# Mutating a nanobody against the putative ribonuclease VapC43

Target, bacterial putative ribonuclease VapC43 (possibly one domain of it): MSFGIDVNILLYASDRSSPWHEKASAFLQRCAAGSEVFCIAWVTAQSYLRMATHGSIFAQPLSADEAAGNVEALLALPHCRALWEDEGFWEVYR

Starting nanobody (VHH): QVQLQESGGGLVQPGGSLRLSCAASGSISRYKYLGWYRQPPGKQREWVATINKDDSTSYADSVKGRFAISRDNAKNTVYLQMNDLKPEDTAVYYCNADKFLETSWGQGTQVTVSS

This is the structural model for those sequences.
């Protein structure tokens, strides 16, 4: 999607053994280097953190700190938007 | 971004060995992943080996037991020792250094395994 990042792209970019790794990494790096706004949904971030740290999914799973750091690196980009629930949801959820 | 340059490729007979080197323009100790990829003739580039910051290593099934990745942080160099080479190992070999949103690639070195 032009500007929601699919969880599989994040997973492939984190899995060097995947045949899709290079394409996914290049895509994310173009997003990071460009100026067009893109989004990461809350469910995408949650799914990534769960799956990238899980040994049955990755041959070399990421530590929780590394997976969180990858999400933080994306969210630190000025043109990356987190699509959390609306403000009411955030206040209830916290 | 670190600049990377491979060397050590060449023509070798089946069963032979080569050691590839990848020299970096800066510190490699800060990268989480350093690795080698290869692009066989007419095929997409494929992963060969990775060494993590903690020195743990992983390998593609096709090279396990024959190839060994290592690094020397003091020399800012990554190595690939290739033993028992087979014709299917013929490819351009690339090293890289990876920080999730930034990947640095070398320009590649040709390895040809032929009688």
């Amino acid at each position: 999607m032009s500007f929601g990042i699919d969880v599989n792209i994040l997973l492939y970019a984190s899995d060097r053994s995947s045949p899709w790794h290079e394409k996914a990494s290049a895509f994310l790096q173009r997003c990071a280097a460009g100026s067009e706004v893109f989004c990461i949904a809350w469910v995408t971030a949650q799914s990534y953190l769960r799956m990238a740290t899980h040994g049955s999914i990755f041959a070399q799973p990421l530590s929780a700190d590394e997976a969180a750091g990858n999400v933080e690196a994306l969210l630190a980009l000025p043109h990356c938007r987190a699509l959390w629930e609306d403000e009411g949801f955030w206040e209830v959820y916290r | 971004q670190v600049q990377l340059q491979e060397s050590g490729g060449g023509l070798v007979q089946p069963g032979g060995s080569l050691r590839l080197s990848c020299a970096a323009s800066g510190s490699i100790s800060r990268y989480k992943y350093l690795g080698w990829y290869r692009q066989p003739p007419g095929k997409q580039r494929e992963w060969v080996a990775t060494i993590n910051k903690d020195d743990s290593t992983s390998y593609a099934d096709s090279v396990k037991g024959r190839f060994a990745i290592s690094r020397d942080n003091a020399k800012n160099t990554v190595y690939l020792q290739m033993n028992d080479l087979k014709p299917e190992d013929t490819a351009v070999y690339y090293c890289n250094a990876d920080k999730f949103l930034e990947t640095s690639w070398g320009q590649g070195t040709q390895v040809t395994v032929s009688s």

Numbering runs sequentially along each chain, without an antibody scheme. All structures and binding outcomes here are computed predictions, and none comes from an assay.

The target site combines helical residues, including E22, L28, Q29, E66, N70, A73 and L74, with loops around R16 and Q60. The nanobody's CDR3 sets F100 and L101 against the helices and pairs D98 with target R16. CDR1 reaches E66 and R16, CDR2 reaches Q60, and the framework meets R16, S17 and E22.

Every mutation is in the nanobody. Each design is built on and compared with the incumbent, the best design so far.

## Design 1: K32I, S58T, F100L

Once K32I, S58T and F100L are made, the predicted interaction is severely undermined. In the incumbent, binder K32 lies against target E66, S58 hydrogen-bonds to Q60, and F100 packs on L28, N70 and L74. The variant has no reliable pose. Losing a positive charge or an aromatic ring could each matter. The incumbent stays.

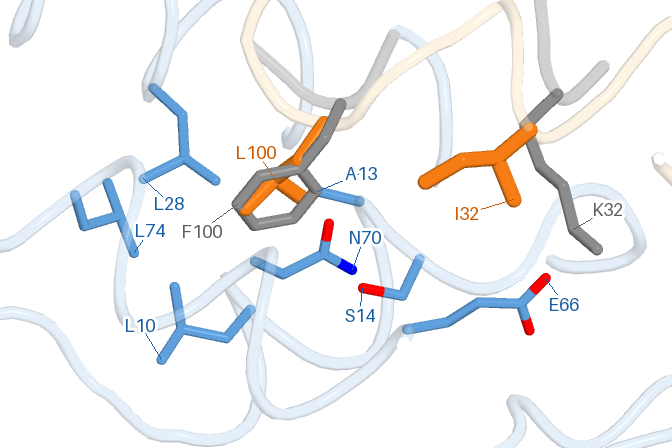
F100L and K32I near target L28, E66, N70 and L74, with old side chains gray, new ones orange and target residues blue. In every panel, a dashed line is a polar contact in that particular model; the text goes by what most predictions agree on, which may be fewer bonds.

## Design 2: N52L

If N52L is made, the binder is predicted to bind far worse. N52, in CDR2, has no steady target contact, yet with leucine there the complex cannot be modelled confidently. The contacts do not explain this, and the mutation is dropped.

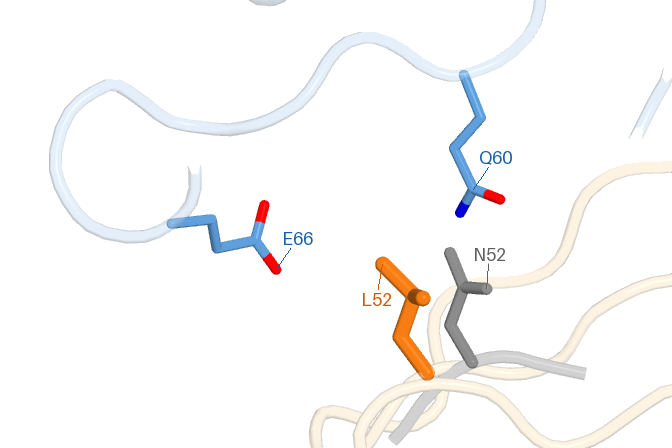
N52L with target Q60 and E66.

## Design 3: N52L, D98Y, E102H

As a set, N52L, D98Y and E102H appear to strongly disfavor predicted binding. Tyrosine cannot form binder D98's salt bridge with target R16, while E102 only grazes Q29. No dependable pose emerges, but N52L alone already does that, so the CDR3 mutations cannot be judged. All are discarded.

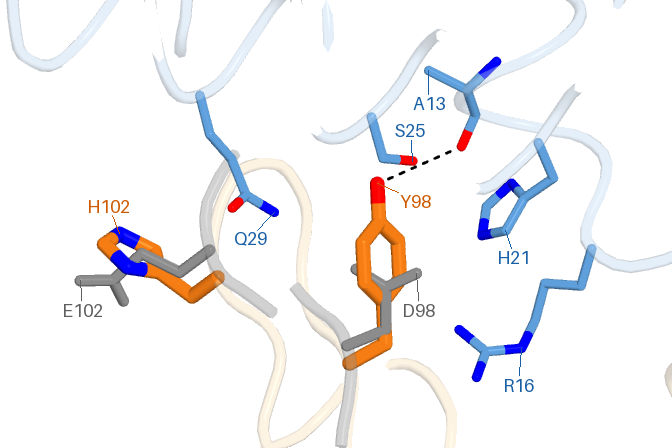
D98Y and E102H near target R16, H21 and Q29.

## Design 4: Y33W, F100L, L101V

With Y33W, F100L and L101V, the modelled interaction is greatly weakened. Binder Y33 packs on target R16 and E66 and hydrogen-bonds to E66, while L101 covers A73 and L74. The variant's placement is uncertain. Shrinking both F100 and L101 may leave the hydrophobic patch underfilled, though Y33 also loses its hydroxyl. The incumbent stands.

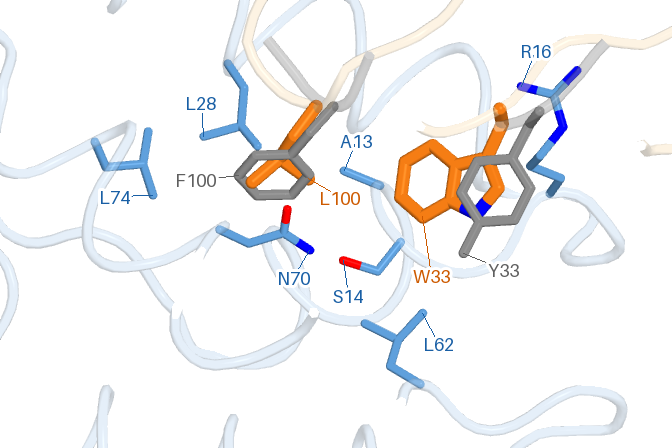
F100L and Y33W among target R16, L28, L62 and L74.

## Design 5: T103S

If T103S is made, the binder is expected to bind about equally well. In CDR3, serine keeps threonine's hydroxyl and its hydrogen bond to target Q29, although the backbone bonds from binder positions 100 and 103 to Q29 disappear. The methyl group seems dispensable. With no gain, the incumbent stays.

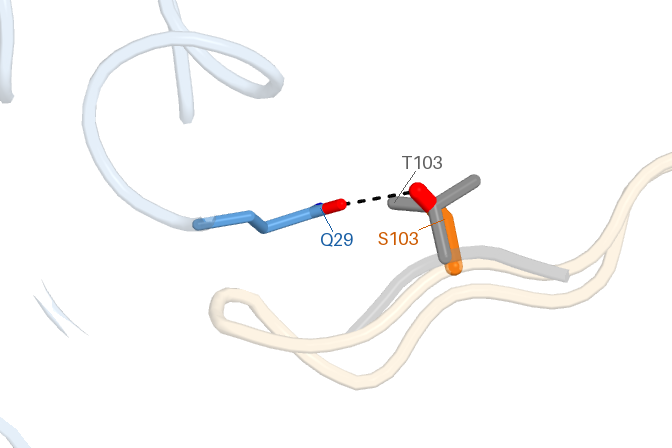
T103S beside target Q29.

## Design 6: N52L, S56L, F100E

Taken together, N52L, S56L and F100E appear highly unfavorable for predicted binding. Neither CDR2 position has a steady contact beforehand, and no trustworthy pose results. Glutamate should be a poor match for target L28 and L74, but N52L confounds the comparison. Nothing is kept.

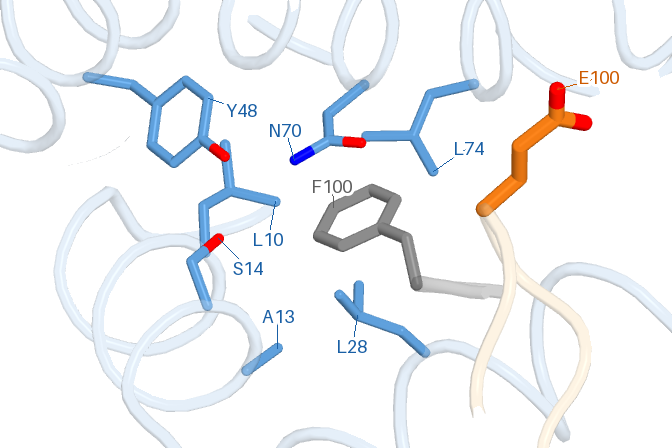
F100E laid onto the incumbent's pose, near target L28, Y48, N70 and L74.

## Design 7: Y33I, S56R, F100Y

Once Y33I, S56R and F100Y are made, the computed interaction deteriorates sharply. Isoleucine cannot supply binder Y33's hydrogen bond to target E66, tyrosine brings a hydroxyl to a largely nonpolar patch, and arginine adds charge at a position with no steady contact. The pose is unresolved and the cause unassigned. The incumbent holds.

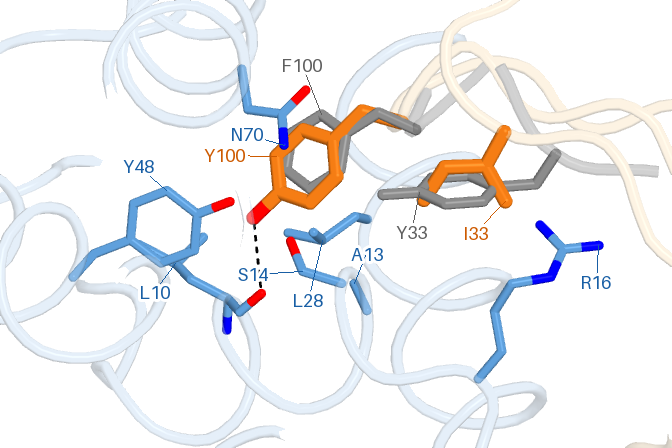
F100Y and Y33I near target R16, L28, Y48 and N70.

## Design 8: T50S

If T50S is made, the binder is predicted to bind better. In CDR2, T50 only brushes target R16, whereas S50 hydrogen-bonds to it. Removing the methyl group plausibly frees the hydroxyl to approach the arginine. This design becomes the incumbent.

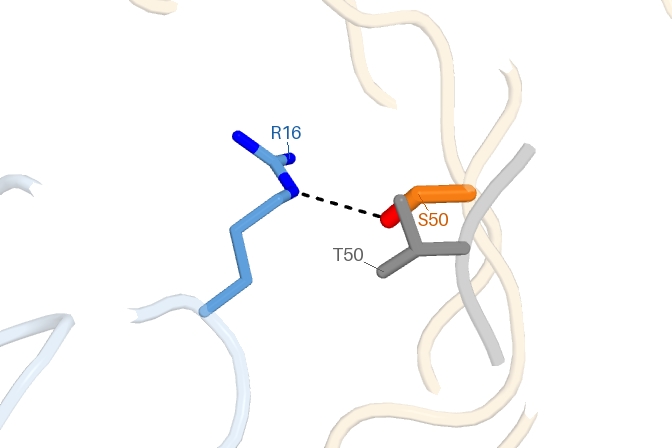
T50S beside target R16.

## Design 9: N52L

Taken on its own, N52L appears to strongly disfavor predicted binding in the S50 background. Binder N52 now makes glancing contact with target E66, and leucine again leaves the docking uncertain. So slight a contact hardly explains the loss. N52 stays.

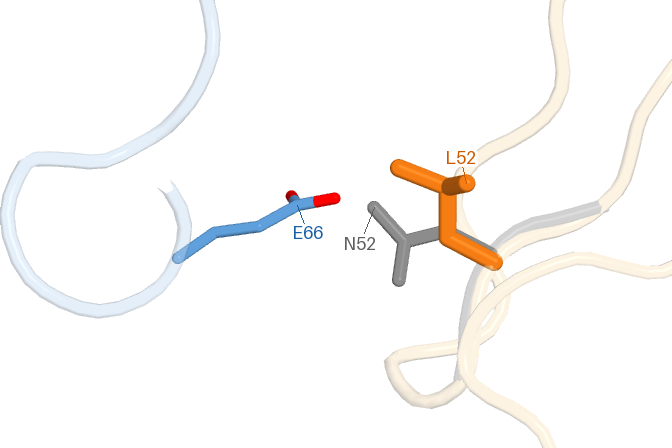
N52L laid onto the incumbent's pose, beside target E66.

## Design 10: D98Q, F100Y, E102Y

With D98Q, F100Y and E102Y, the predicted interaction is badly undermined, and no convincing pose remains. Glutamine removes the charge that pairs with target R16, and F100Y alters the ring lying on L28 and L74. Either seems likelier to matter than the change at peripheral E102, but none is isolated. All are dropped.

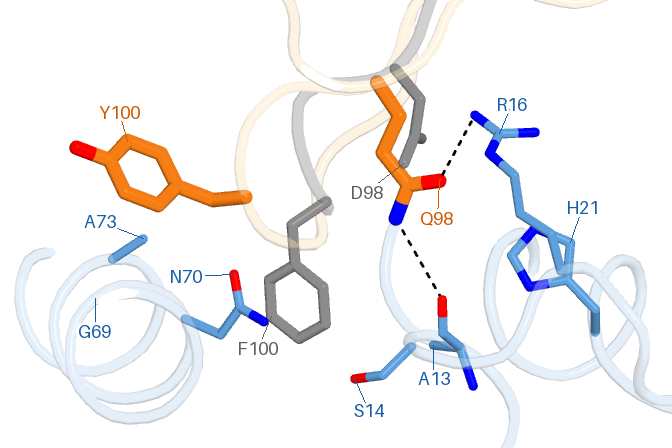
F100Y and D98Q near target R16, H21, N70 and A73.

## Design 11: K32L, Y33W, N52L

If K32L, Y33W and N52L are made, the binder is expected to bind much worse. In this incumbent, binder K32 hydrogen-bonds to target N70 and Y33 to E66. The variant removes both donor groups and cannot be placed reliably, although N52L suffices for that here. The incumbent is unchanged.

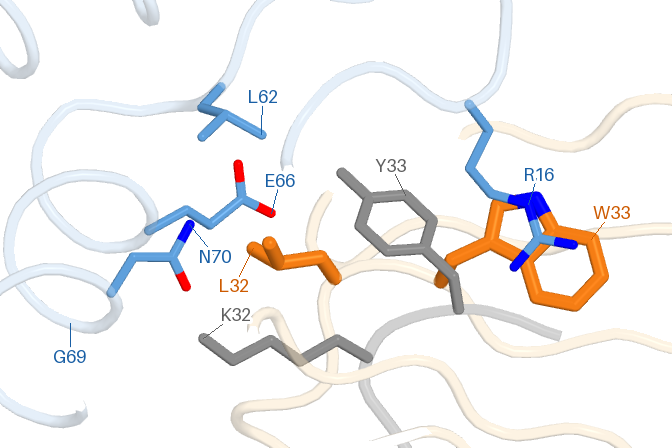
K32L and Y33W near target R16, L62, E66 and N70.

## Design 12: S58Y, N96E, F100T

In combination, S58Y, N96E and F100T appear to work heavily against predicted binding. Binder S58 rests on target Q60, and N96, in CDR3, hydrogen-bonds to R16. The variant finds no settled pose. Tyrosine may crowd Q60, threonine may underfill F100's space, and an extra acid near R16 does not rescue the set. It is discarded.

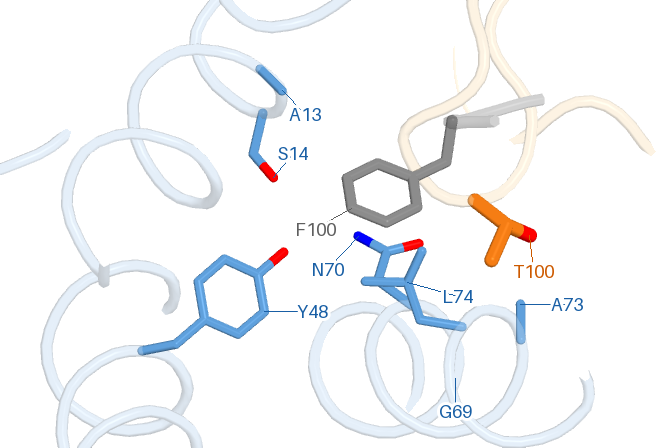
F100T near target Y48, N70, A73 and L74.

## Design 13: K32R, N52S, E102R

Once K32R, N52S and E102R are made, the modelled interaction is much poorer, with no well-defined pose. Arginine could in principle keep binder K32's hydrogen bond to target N70, and the other positions only skim E66 and Q29. The contacts offer no clear explanation. The incumbent remains.

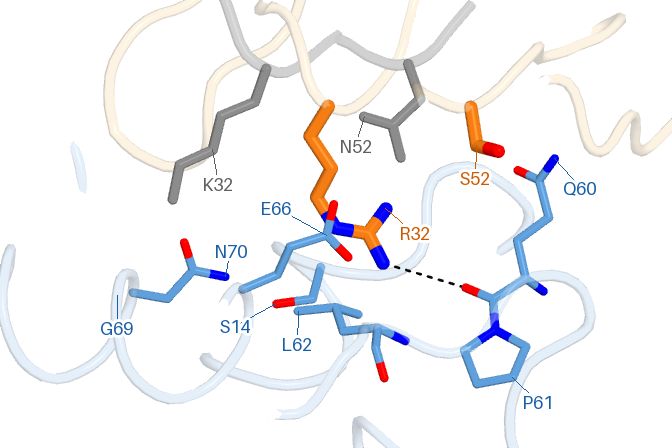
K32R and N52S near target Q60, E66 and N70.

## Design 14: K32L, D54R, T103S

If K32L, D54R and T103S are made, the binder is predicted to bind better. In CDR2, D54 has no steady contact, but R54 forms a salt bridge with target E66. L32 packs on E66 in place of lysine's bond to N70, and S103 still bonds to Q29. Binder Y33 leaves E66 to pack on Q60 and L62 and bond to the Q60 backbone.

The new charge pair is a plausible source of the gain, though it is not isolated. All three mutations carry forward.

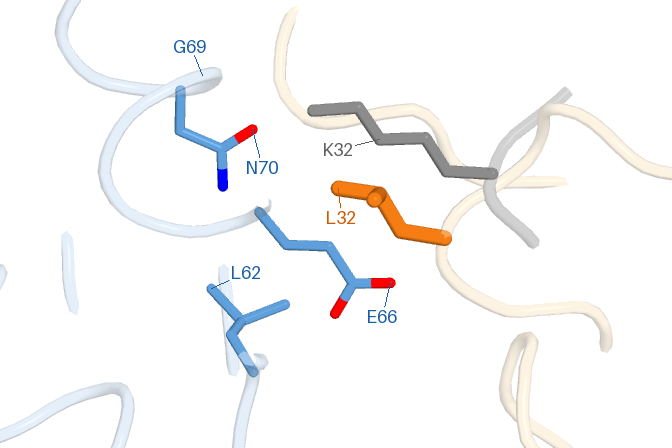
K32L near target L62, E66 and N70.

## Design 15: Y33W, N52L, S58A

Taken together, Y33W, N52L and S58A appear to favor predicted binding. Binder W33 gives up tyrosine's bond to the target Q60 backbone and packs on S14, R16 and L62. L52 packs on Q60 and L62, where asparagine only brushes Q60 and P61. A58 still rests on Q60. In the framework, Y37 gains packing and a hydrogen bond with target H21, and W47 reaches A59.

Design 11 also carries L32, W33 and L52, and differs only in lacking R54, A58 and S103. Perhaps R54's hold on E66 positions CDR2 so that leucine can meet L62. This design becomes the incumbent.

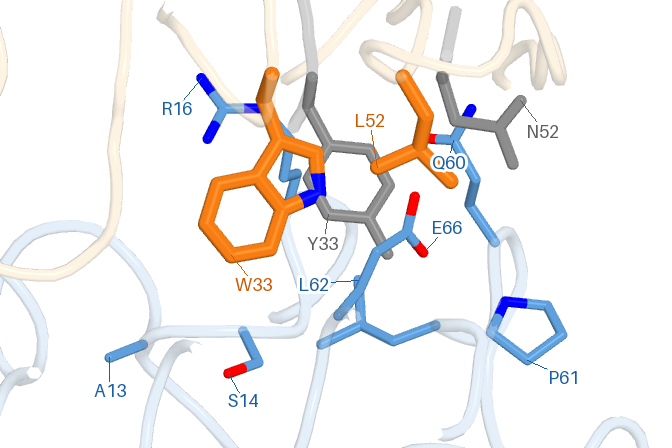
Y33W and N52L among target S14, R16, Q60 and L62.

## Design 16: L32R, W33Y, L52N

With L32R, W33Y and L52N, the predicted interaction is greatly weakened. Binder R32 keeps the packing on target E66 and adds a hydrogen bond to N70, and Y33 regains its Q60 backbone bond. However, the S14 contact goes, N52 scarcely reaches Q60 and misses L62, and Y37 loses its bonds to R16 and H21. The new polar contacts apparently cannot offset these losses. The incumbent stays.

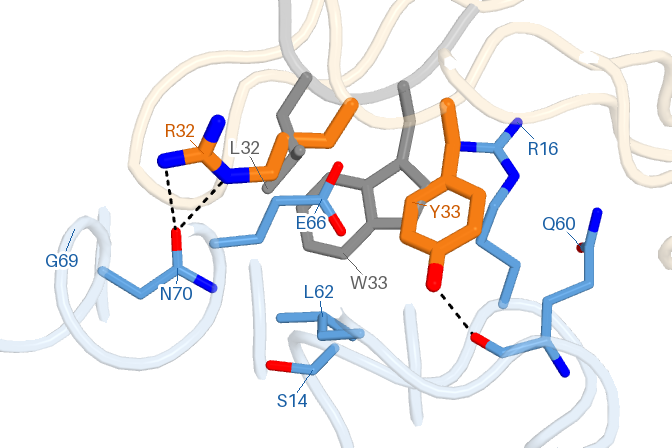
W33Y and L32R near target S14, R16, Q60, E66 and N70.

## Design 17: T57S, N96Q, F100T

If T57S, N96Q and F100T are made, the binder is expected to bind far worse, and its pose is indeterminate. Binder T57 is marginal to target Q60, and glutamine lengthens the amide that bonds to R16. F100 now packs on Y48 as well as L28, N70 and L74, making the lost ring a likely but unproven cause. Nothing carries forward.

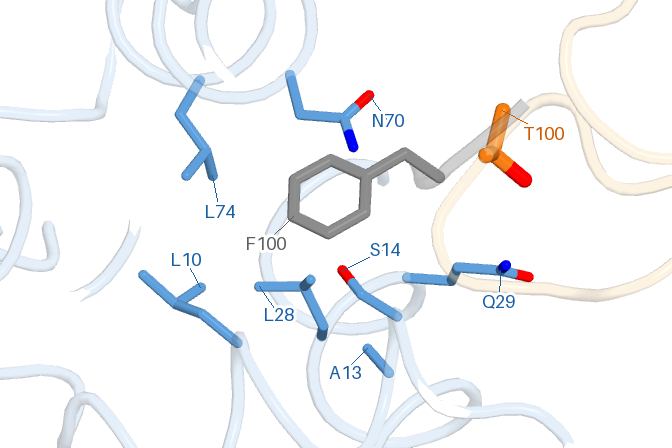
F100T laid onto the incumbent's pose, near target L28, Q29, N70 and L74.

## Design 18: S50A, A58W, D98S

As a group, S50A, A58W and D98S appear to strongly disfavor predicted binding. Alanine removes the hydroxyl from binder S50, which now bonds to target Q60. Tryptophan may crowd that same glutamine, and serine forfeits the R16 salt bridge. Without a credible pose, their effects cannot be separated. The incumbent is retained.

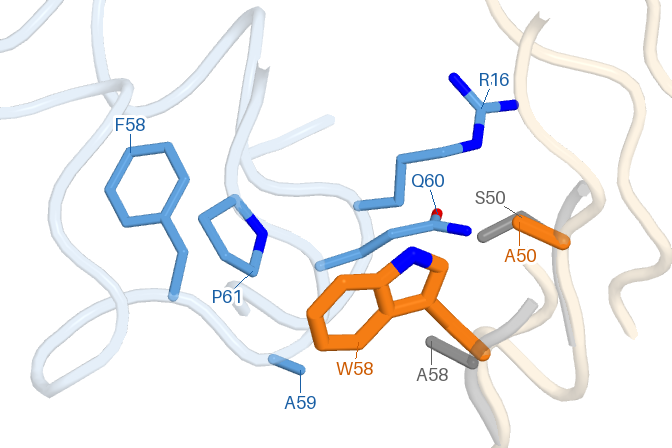
A58W and S50A laid onto the incumbent's pose, near target R16, A59 and Q60.

## The best design

Design 15 is the best overall, with a confidently modelled interface and far better predicted binding than the start. It carries K32L, Y33W, T50S, N52L, D54R, S58A and T103S.

Final sequence: QVQLQESGGGLVQPGGSLRLSCAASGSISRYLWLGWYRQPPGKQREWVASILKRDSTAYADSVKGRFAISRDNAKNTVYLQMNDLKPEDTAVYYCNADKFLESSWGQGTQVTVSS

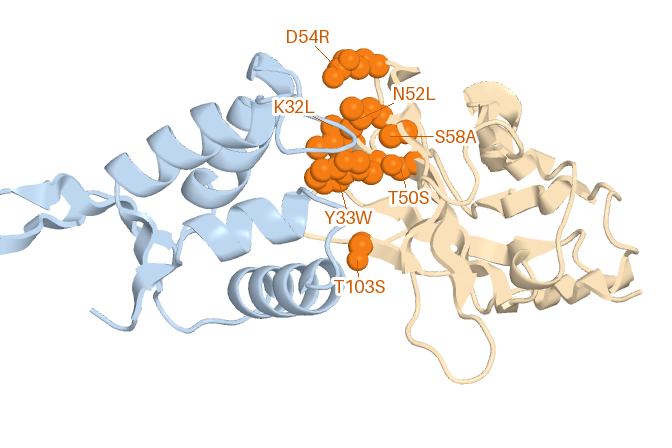
The final complex, with the target pale blue, the binder pale orange and side chains that differ from the start as orange spheres.

## What the target wants from a binder

On the helical face, the predictions favor hydrophobic CDR3 side chains: binder F100 against target L28, Y48, N70 and L74, and L101 against L28, A32, A73, L74 and L77. A small hydroxyl at binder 103 serves Q29.

The target's charges favor complementary partners. R16 takes a salt bridge from binder D98 and hydrogen bonds from N96 and Y37, while target E22 pairs with R45 and E66 with R54. Framework W47 and W105 add packing on R16 and E22, respectively.

Around the target's Q60 loop, the predictions favor binder W33 and L52 on L62, with L32 against nearby E66. They also favor serine at 50 for hydrogen bonding and a small residue at 58.

They argue against replacing binder F100, D98 or N96, or adding bulk at 58. Every such design is predicted to bind far worse, though always with other mutations present. They also warn against moving L52 into another background unchecked, since it is favored only alongside W33, R54, A58 and the other retained mutations.